How does a binder hold a site where two exposed hydrophobic side chains sit among charges, next to an acidic loop? That was the problem posed to a nanobody by ADP-ribosylation factor GTPase-activating protein 1. The structures and binding outcomes here were all computed, and none was backed by experiment.

The target sequence was: MASPRTRRVLKEVRTQDENNLCFECGAFNPQWVSVTYGIWICLECSGKHRGLGVHLSFVRSVTMDKWKDIELEKMKAGGNGKFRLFLEIQDDYDPSWSLQEKYNSRAAALFRDKVRWYICRVKKSI

The starting nanobody, numbered sequentially rather than by an antibody scheme, was: EVQLVESGGGLVQPGGSLRLSCAASGFTSNTIGMGWFRQAPGQEREFVAWIRAVGGTTYYSDSAKGRFTISRDNAKNTVYLQMNSLKPEDTGVYFCAKLEYDPVTRRGIKSWGQGTQVTVSS

Here is the predicted structure of the unmutated complex.
């Protein structure tokens, strides 16, 4: 189960960056995430994300999983709004992508690298 | 088929302001968003500002935040970029872009304008 500290941090992050609606389908108050992109997703969409494989999307429950500090930092680095904007402005963006096509795209790979770079920068500051 | 025409570029002193317009013409389908990109000589085209059709949510690059404002007039099919506190590093060609979804072909369509020159020089 998520610690009280983890739940407090995630409660704050949920209020930001369009995170209160499922990234994929718009369902209200998502209870799952993909840590890989810092995005918030509903139960149904979390199941679809698990089908992508952990190398493309690492799914966590907000309340039921134990969280590492680096996973919390990824949630701060990413976000529904940030990822949506990033995808829409890429030259190769295709709004008709299947889930598999979207998360195997160059755009998604670049965003994964962007989140990793943020984490490296934060570590160097400490 | 959509055609985008930018206007409002020019020469301005540092600290000055310009207002860019992008008028869309032709038959359009479901618009996802419109926005602005810029390209300085020898540089890659970079994002400046974006406005989504649904909800009107706006996004800005770090360099544009606090100085630039994107807005939209749906009746005129026109998007504006108000640029304040201009700096020499804002110099470049500013391109309008529009992202549409065609429900018949189920494809995304990205259209670009020809660009308008903005020069910020003392």
């Amino acid at each position: 189960m998520a610690s009280p500290r983890t739940r407090r941090v995630l409660k704050e992050v949920r209020t930001q960056d369009e995170n209160n609606l499922c990234f994929e389908c718009g369902a209200f108050n998502p209870q799952w995430v993909s840590v890989t992109y810092g995005i918030w997703i509903c139960l149904e969409c979390s199941g679809k994300h698990r089908g992508l494989g952990v190398h493309l999307s690492f799914v966590r429950s907000v309340t039921m999983d134990k969280w590492k500090d680096i996973e919390l930092e990824k949630m701060k680095a990413g976000g529904n709004g940030k990822f949506r904007l990033f995808l829409e402005i890429q030259d190769d963006y295709d709004p008709s992508w299947s889930l598999q096509e979207k998360y195997n795209s160059r755009a998604a790979a670049l965003f994964r690298d962007k989140v990793r770079w943020y984490i490296c920068r934060v570590k160097k500051s400490i | 088929e959509v055609q985008l025409v930018e206007s409002g570029g020019g020469l301005v002193q540092p600290g000055g302001s310009l207002r860019l317009s992008c008028a869309a013409s032709g038959f359009t389908s479901n618009t996802i968003g419109m926005g602005w990109f810029r390209q300085a000589p020898g540089q890659e085209r970079e994002f400046v500002a974006w406005i989504r059709a649904v909800g009107g949510t706006t996004y800005y690059s770090d360099s544009a935040k606090g100085r630039f404002t994107i807005s939209r007039d749906n009746a005129k099919n026109t998007v504006y970029l108000q640029m304040n506190s201009l700096k020499p590093e804002d110099t470049g060609v500013y391109f309008c872009a529009k992202l549409e979804y065609d429900p018949v072909t189920r494809r995304g369509i990205k259209s670009w304008g020809q660009g308008t020159q903005v020069t910020v020089s003392s």

The binder's F37, F47, W50 and Y59 gathered around L85 and I89 on a target helix, while its R52 paired with target E88. Along the adjoining target loop, binder L99 lay against Y93, and binder I32 and Y101 against P95. This design was the first baseline.

Round one evaluated E100→S, V104→G and I109→L, and the binder was predicted to bind about as strongly as the baseline. None of these CDR3 positions held a lasting target contact before or after, which may explain the tolerance. The substitutions were not kept.

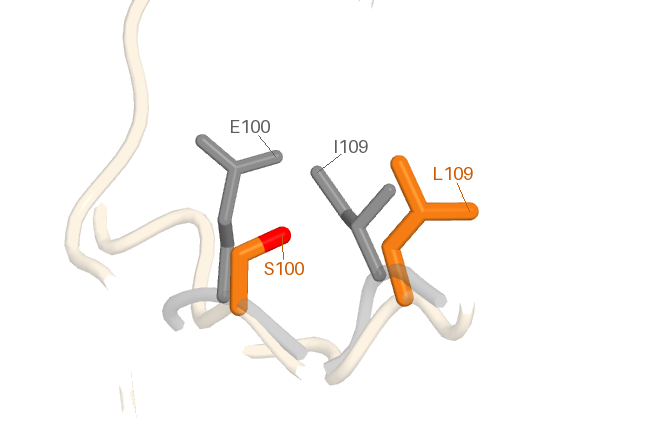
E100→S and I109→L, with old side chains gray and new ones orange; target residues, blue in close-ups, are too distant to appear. Here and below, any dashes link polar atoms that lie close in one sampled model; a bond that most other predictions lack is treated as absent in the text.

The predicted effect of G108→P, in round two, was weaker binding. This CDR3 glycine had grazed target P95, and the variant could not be placed reliably. Proline restricts the backbone and lacks an amide hydrogen, either of which might have disturbed the loop.

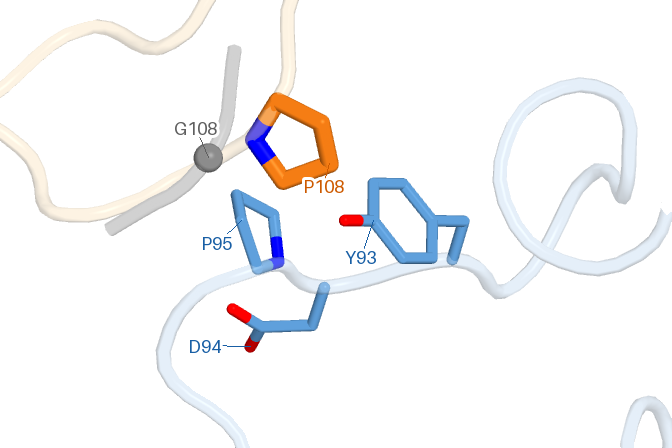
G108→P beside target Y93, D94 and P95.

In round three, predicted binding after L99→W, R107→H and G108→L was far worse than the baseline's. In CDR3, L99 had rested on target Y93, R107 had brushed D94 and S96, and G108 had skimmed P95. No dependable complex emerged, and the three effects could not be separated.

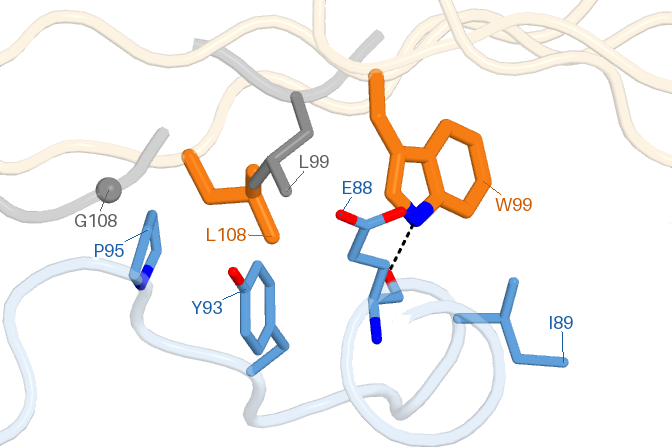
L99→W and G108→L with target E88, I89, Y93 and P95.

Round four brought A53→L, and computed affinity worsened. Neither alanine nor leucine at this CDR2 position engaged the target consistently, so the contacts did not explain the loss.

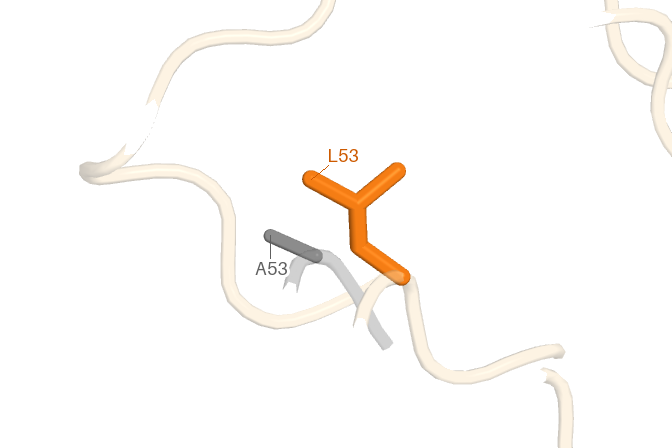
A53→L, with no target residue near enough to draw.

In round five, the predicted affinity of the I32→L, R107→S variant sank far below the baseline. I32 in CDR1 had leaned on target P95, and R107 had lightly met D94 and S96. The variant's placement was uncertain. Moving a side-chain branch could have spoiled the fit, as could removing a positive charge near an acidic loop.

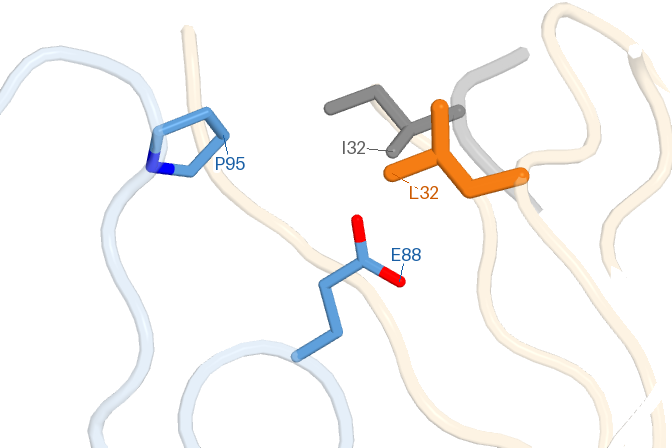
I32→L with target E88 and P95.

Round six tested R52→K alone, and this binder was modelled to bind far more weakly. The CDR2 arginine had formed a salt bridge with target E88 and lain against target R84 despite their like charges. Lysine yielded no trustworthy arrangement. Charge alone apparently fell short, perhaps because arginine's flat guanidinium can stack on another arginine while hydrogen bonding to a carboxylate.

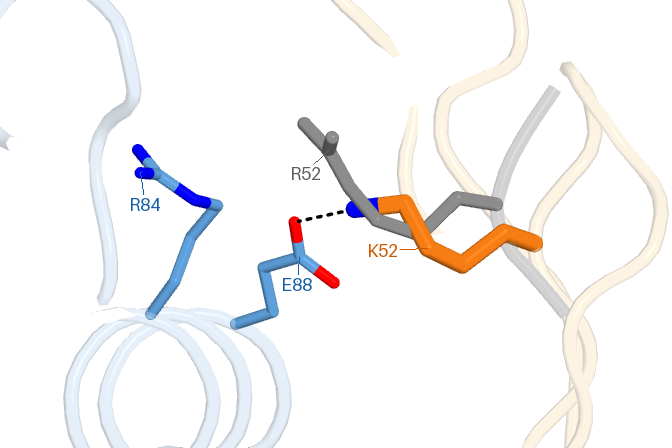
R52→K beside target R84 and E88.

The expected effect of I32→P with M34→E, in round seven, was stronger binding. In CDR1, proline preserved the contact with target P95, while position 34 had no stable contact either way. The gains appeared in CDR3: R107 formed a salt bridge with target E101, the G108 backbone hydrogen bonded to target D94, and K110 to the backbone of target E88. That suggested an indirect effect on loop positioning, attributable to neither substitution alone. Both entered the baseline.

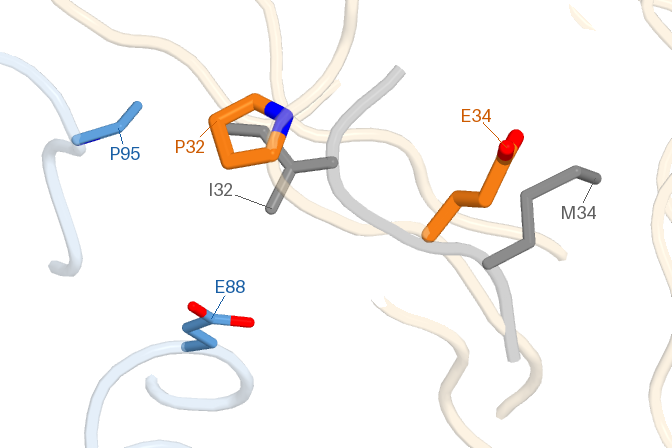
I32→P and M34→E with target E88 and P95.

In round eight, predicted binding after I109→Q was on par with the new baseline. Unlike isoleucine, the CDR3 glutamine just reached target P95. Binder R52 gained a salt bridge to target E18, and K110 a hydrogen bond to the target D91 backbone, but P32, F47 and R52 lost their packing against target P95, L85 and R84, respectively. These changes may have cancelled, and I109 stayed.

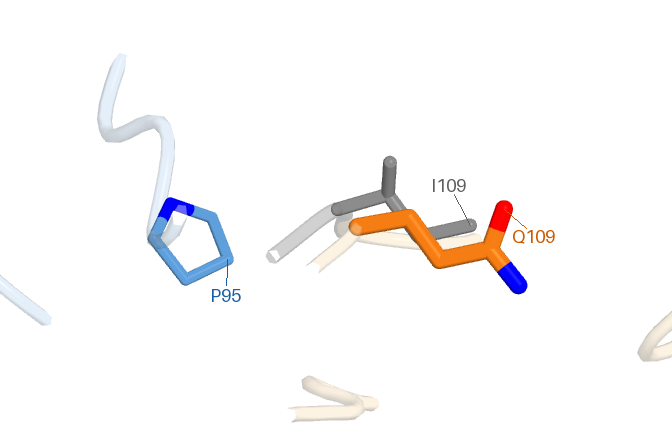
I109→Q near target P95, with the old binder laid onto the new pose.

Round nine introduced L99→R, Y101→R and R107→S, and computed affinity worsened sharply. Binder L99 had contacted target E88 and Y93, Y101 had covered P95 and S96, and R107 had made salt bridges to D94 and E101. The variant had no reliable binding geometry. Extra positive charge in CDR3 apparently could not replace those particular interactions, even beside an acidic loop.

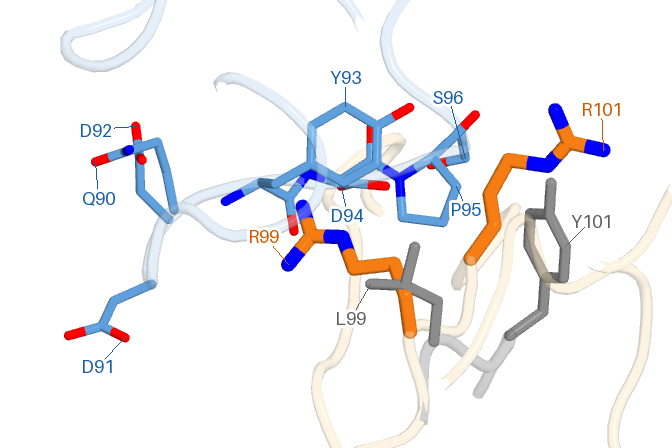
L99→R and Y101→R laid onto the earlier pose, along target residues Q90 to S96.

In round ten, the R107→Y variant's predicted affinity fell far below the baseline. The salt bridges to target D94 and E101 vanished, and tyrosine found no lasting contact in exchange. Binder P32, R52 and Y101 also lost packing against target P95, R84 and S96, respectively. This lone substitution suggested that the arginine's charge pairs steadied the wider interface in that baseline.

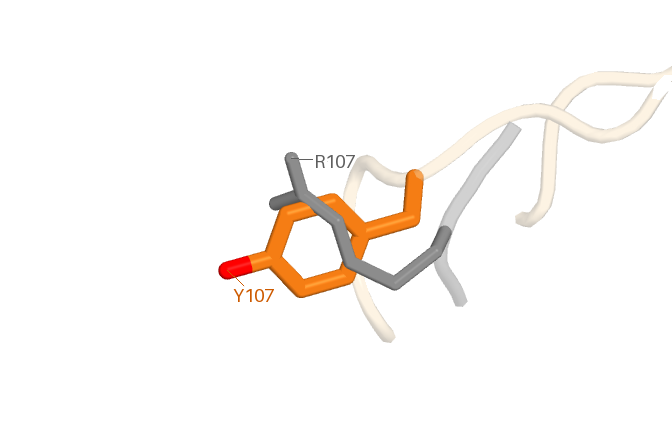
R107→Y, with the old binder laid onto the new pose and no target residue within drawing range.

Round eleven evaluated E100→T, and this binder was predicted to bind more strongly. The CDR3 glutamate had only grazed target P95, and threonine made no persistent contact. Removing a negative charge near an acidic surface might have helped, but serine had also removed it in round one, alongside other substitutions, without a gain. The reason remained open, and T100 joined the baseline.

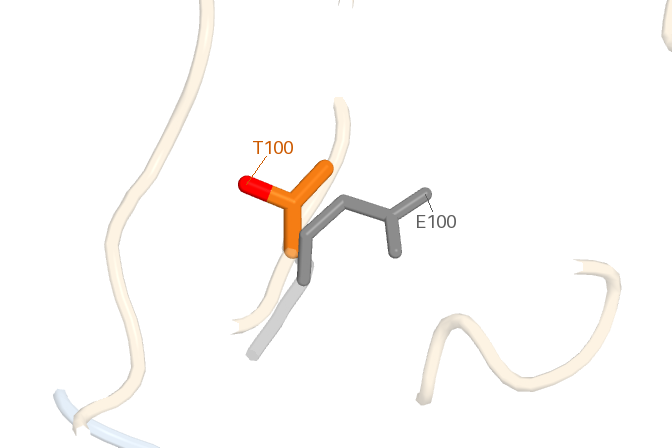
E100→T, with no target residue close enough to show.

The predicted effect of R106→G, in round twelve, was neither stronger nor weaker binding. Both residues only brushed target S96, so this CDR3 arginine, unlike its neighbour, seemed to contribute little through its side chain. The baseline kept R106.

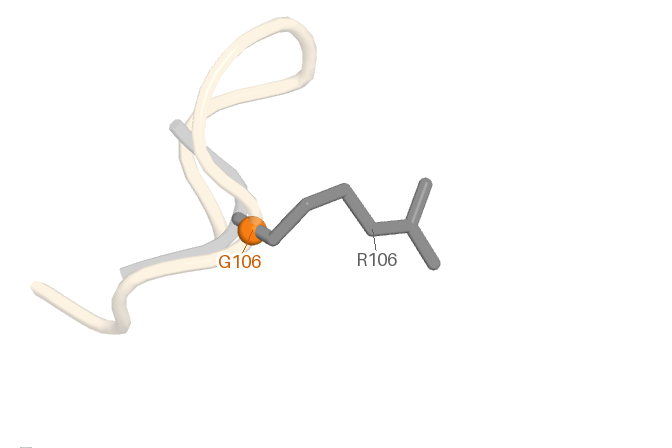
R106→G, with the target too distant to draw.

In round thirteen, modelled binding after Y101→I was worse than the baseline's. Both side chains sat against target P95, and the binder's R106 backbone even gained a hydrogen bond to target S96. The contacts alone did not account for the decline, although an aromatic face often suits a proline ring better than a branched aliphatic group does.

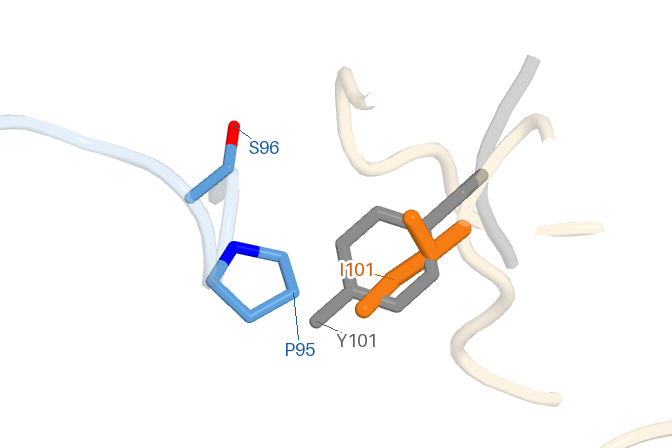
Y101→I beside target P95 and S96.

Round fourteen paired P32→L with G108→M, and predicted affinity dropped steeply. Position 32 let go of target P95, while methionine settled against that proline and the glycine's backbone hydrogen bond to target D94 disappeared. The binder shifted, bringing its R45 against target D91 and its K110 into hydrogen bonds with the target backbone at D91 and Y93. Meanwhile F47 and W50 came off target L85, and R52 off R84. New loop contacts seemed poor compensation for a loosened hold on the helix.

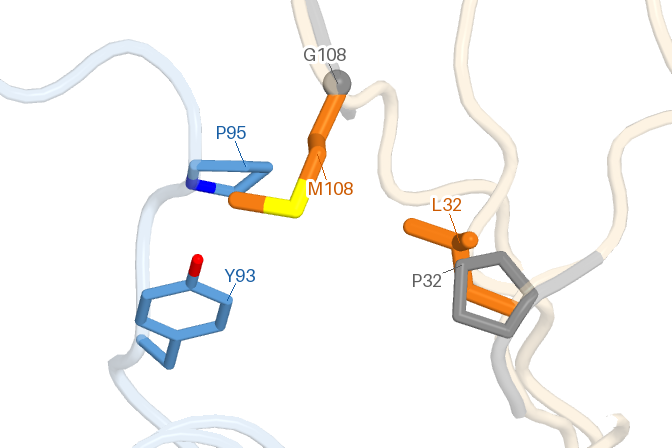
P32→L and G108→M near target Y93 and P95, with the old binder laid onto the new pose.

In round fifteen, the expected affinity of the Y101→F, R107→Y variant sank far below the baseline. Binder Y101 had lain against target P95, R107 had paired with target D94 and E101, and the variant could not be positioned with confidence. R107→Y had already been costly alone, so this said little about phenylalanine.

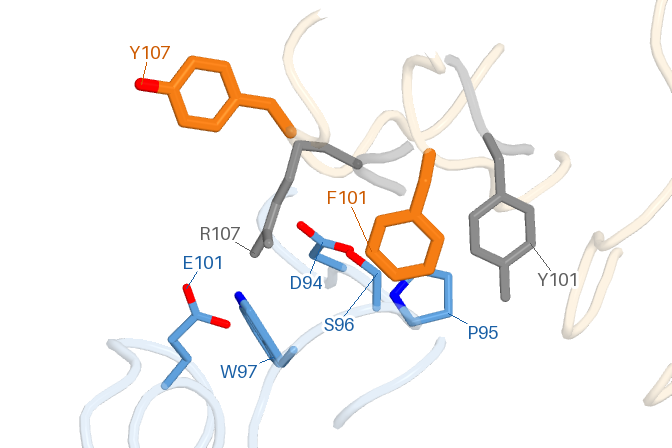
Y101→F and R107→Y laid onto the earlier pose, with target D94, P95, S96, W97 and E101.

Round sixteen tested S29→F, L99→T and G108→W, and this binder was predicted to bind more strongly than the baseline. Tryptophan lay across target D94 and P95, replacing glycine's backbone hydrogen bond. Threonine only skimmed target E88, where leucine had pressed against E88 and Y93, and position 29 in CDR1 still lacked a stable contact. Binder Y101 lost its packing against P95, and R107 both salt bridges. The broad indole may have repaid those losses, perhaps with room made by the smaller residue at 99, but no variant isolated it. All three substitutions were kept.

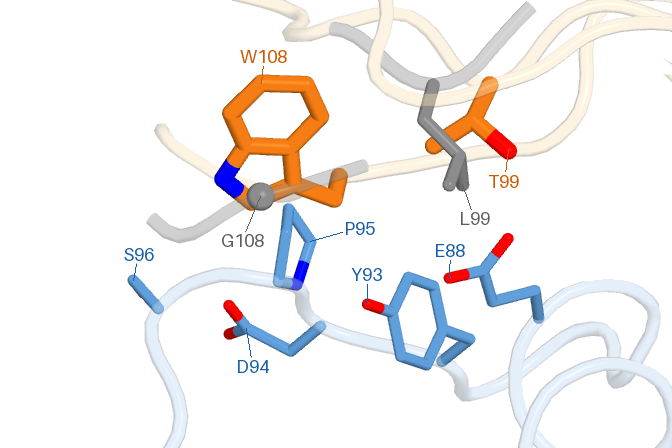
L99→T and G108→W with target E88, Y93, D94, P95 and S96.

That design was the best overall, carrying S29→F, I32→P, M34→E, L99→T, E100→T and G108→W. Its interface was modelled with confidence, and its predicted binding was far better than at the start.

Its sequence was: EVQLVESGGGLVQPGGSLRLSCAASGFTFNTPGEGWFRQAPGQEREFVAWIRAVGGTTYYSDSAKGRFTISRDNAKNTVYLQMNSLKPEDTGVYFCAKTTYDPVTRRWIKSWGQGTQVTVSS

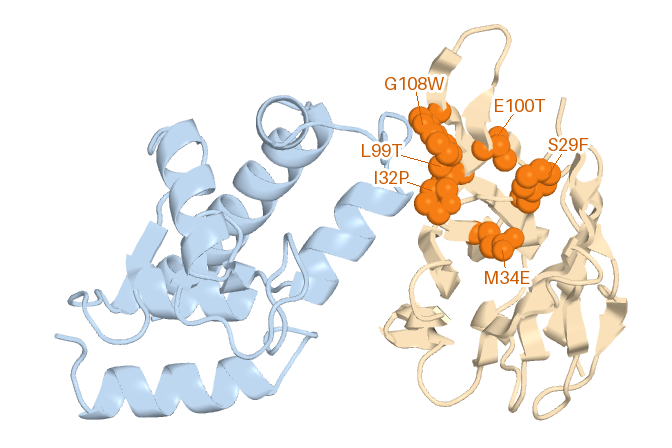
The whole final complex, with the target pale blue, the binder pale orange and side chains that differ from the start as orange spheres.

So what did this target want? On the helix, the predictions favored aromatic binder residues at 37, 47, 50 and 59 around target L85 and I89, with W50 and Y59 also hydrogen bonding to target E88 and E18, though none of these four was varied. They favored arginine over lysine at binder 52, facing target R84 and E88. At the loop, the preferred combination set binder proline 32 and tryptophan 108 against target P95, with threonines at 99 and 100, while the unchanged K110 hydrogen bonded to the target backbone.

The predictions argued against leucine at binder 53, isoleucine at 101 and proline at 108, and against both combinations containing leucine at 32. Every variant that replaced R107 fared far worse, so keeping it looked prudent, even though its salt bridges were absent from the best design. More broadly, the predictions favored designs that kept their hold on the helix while the loop contacts were rearranged.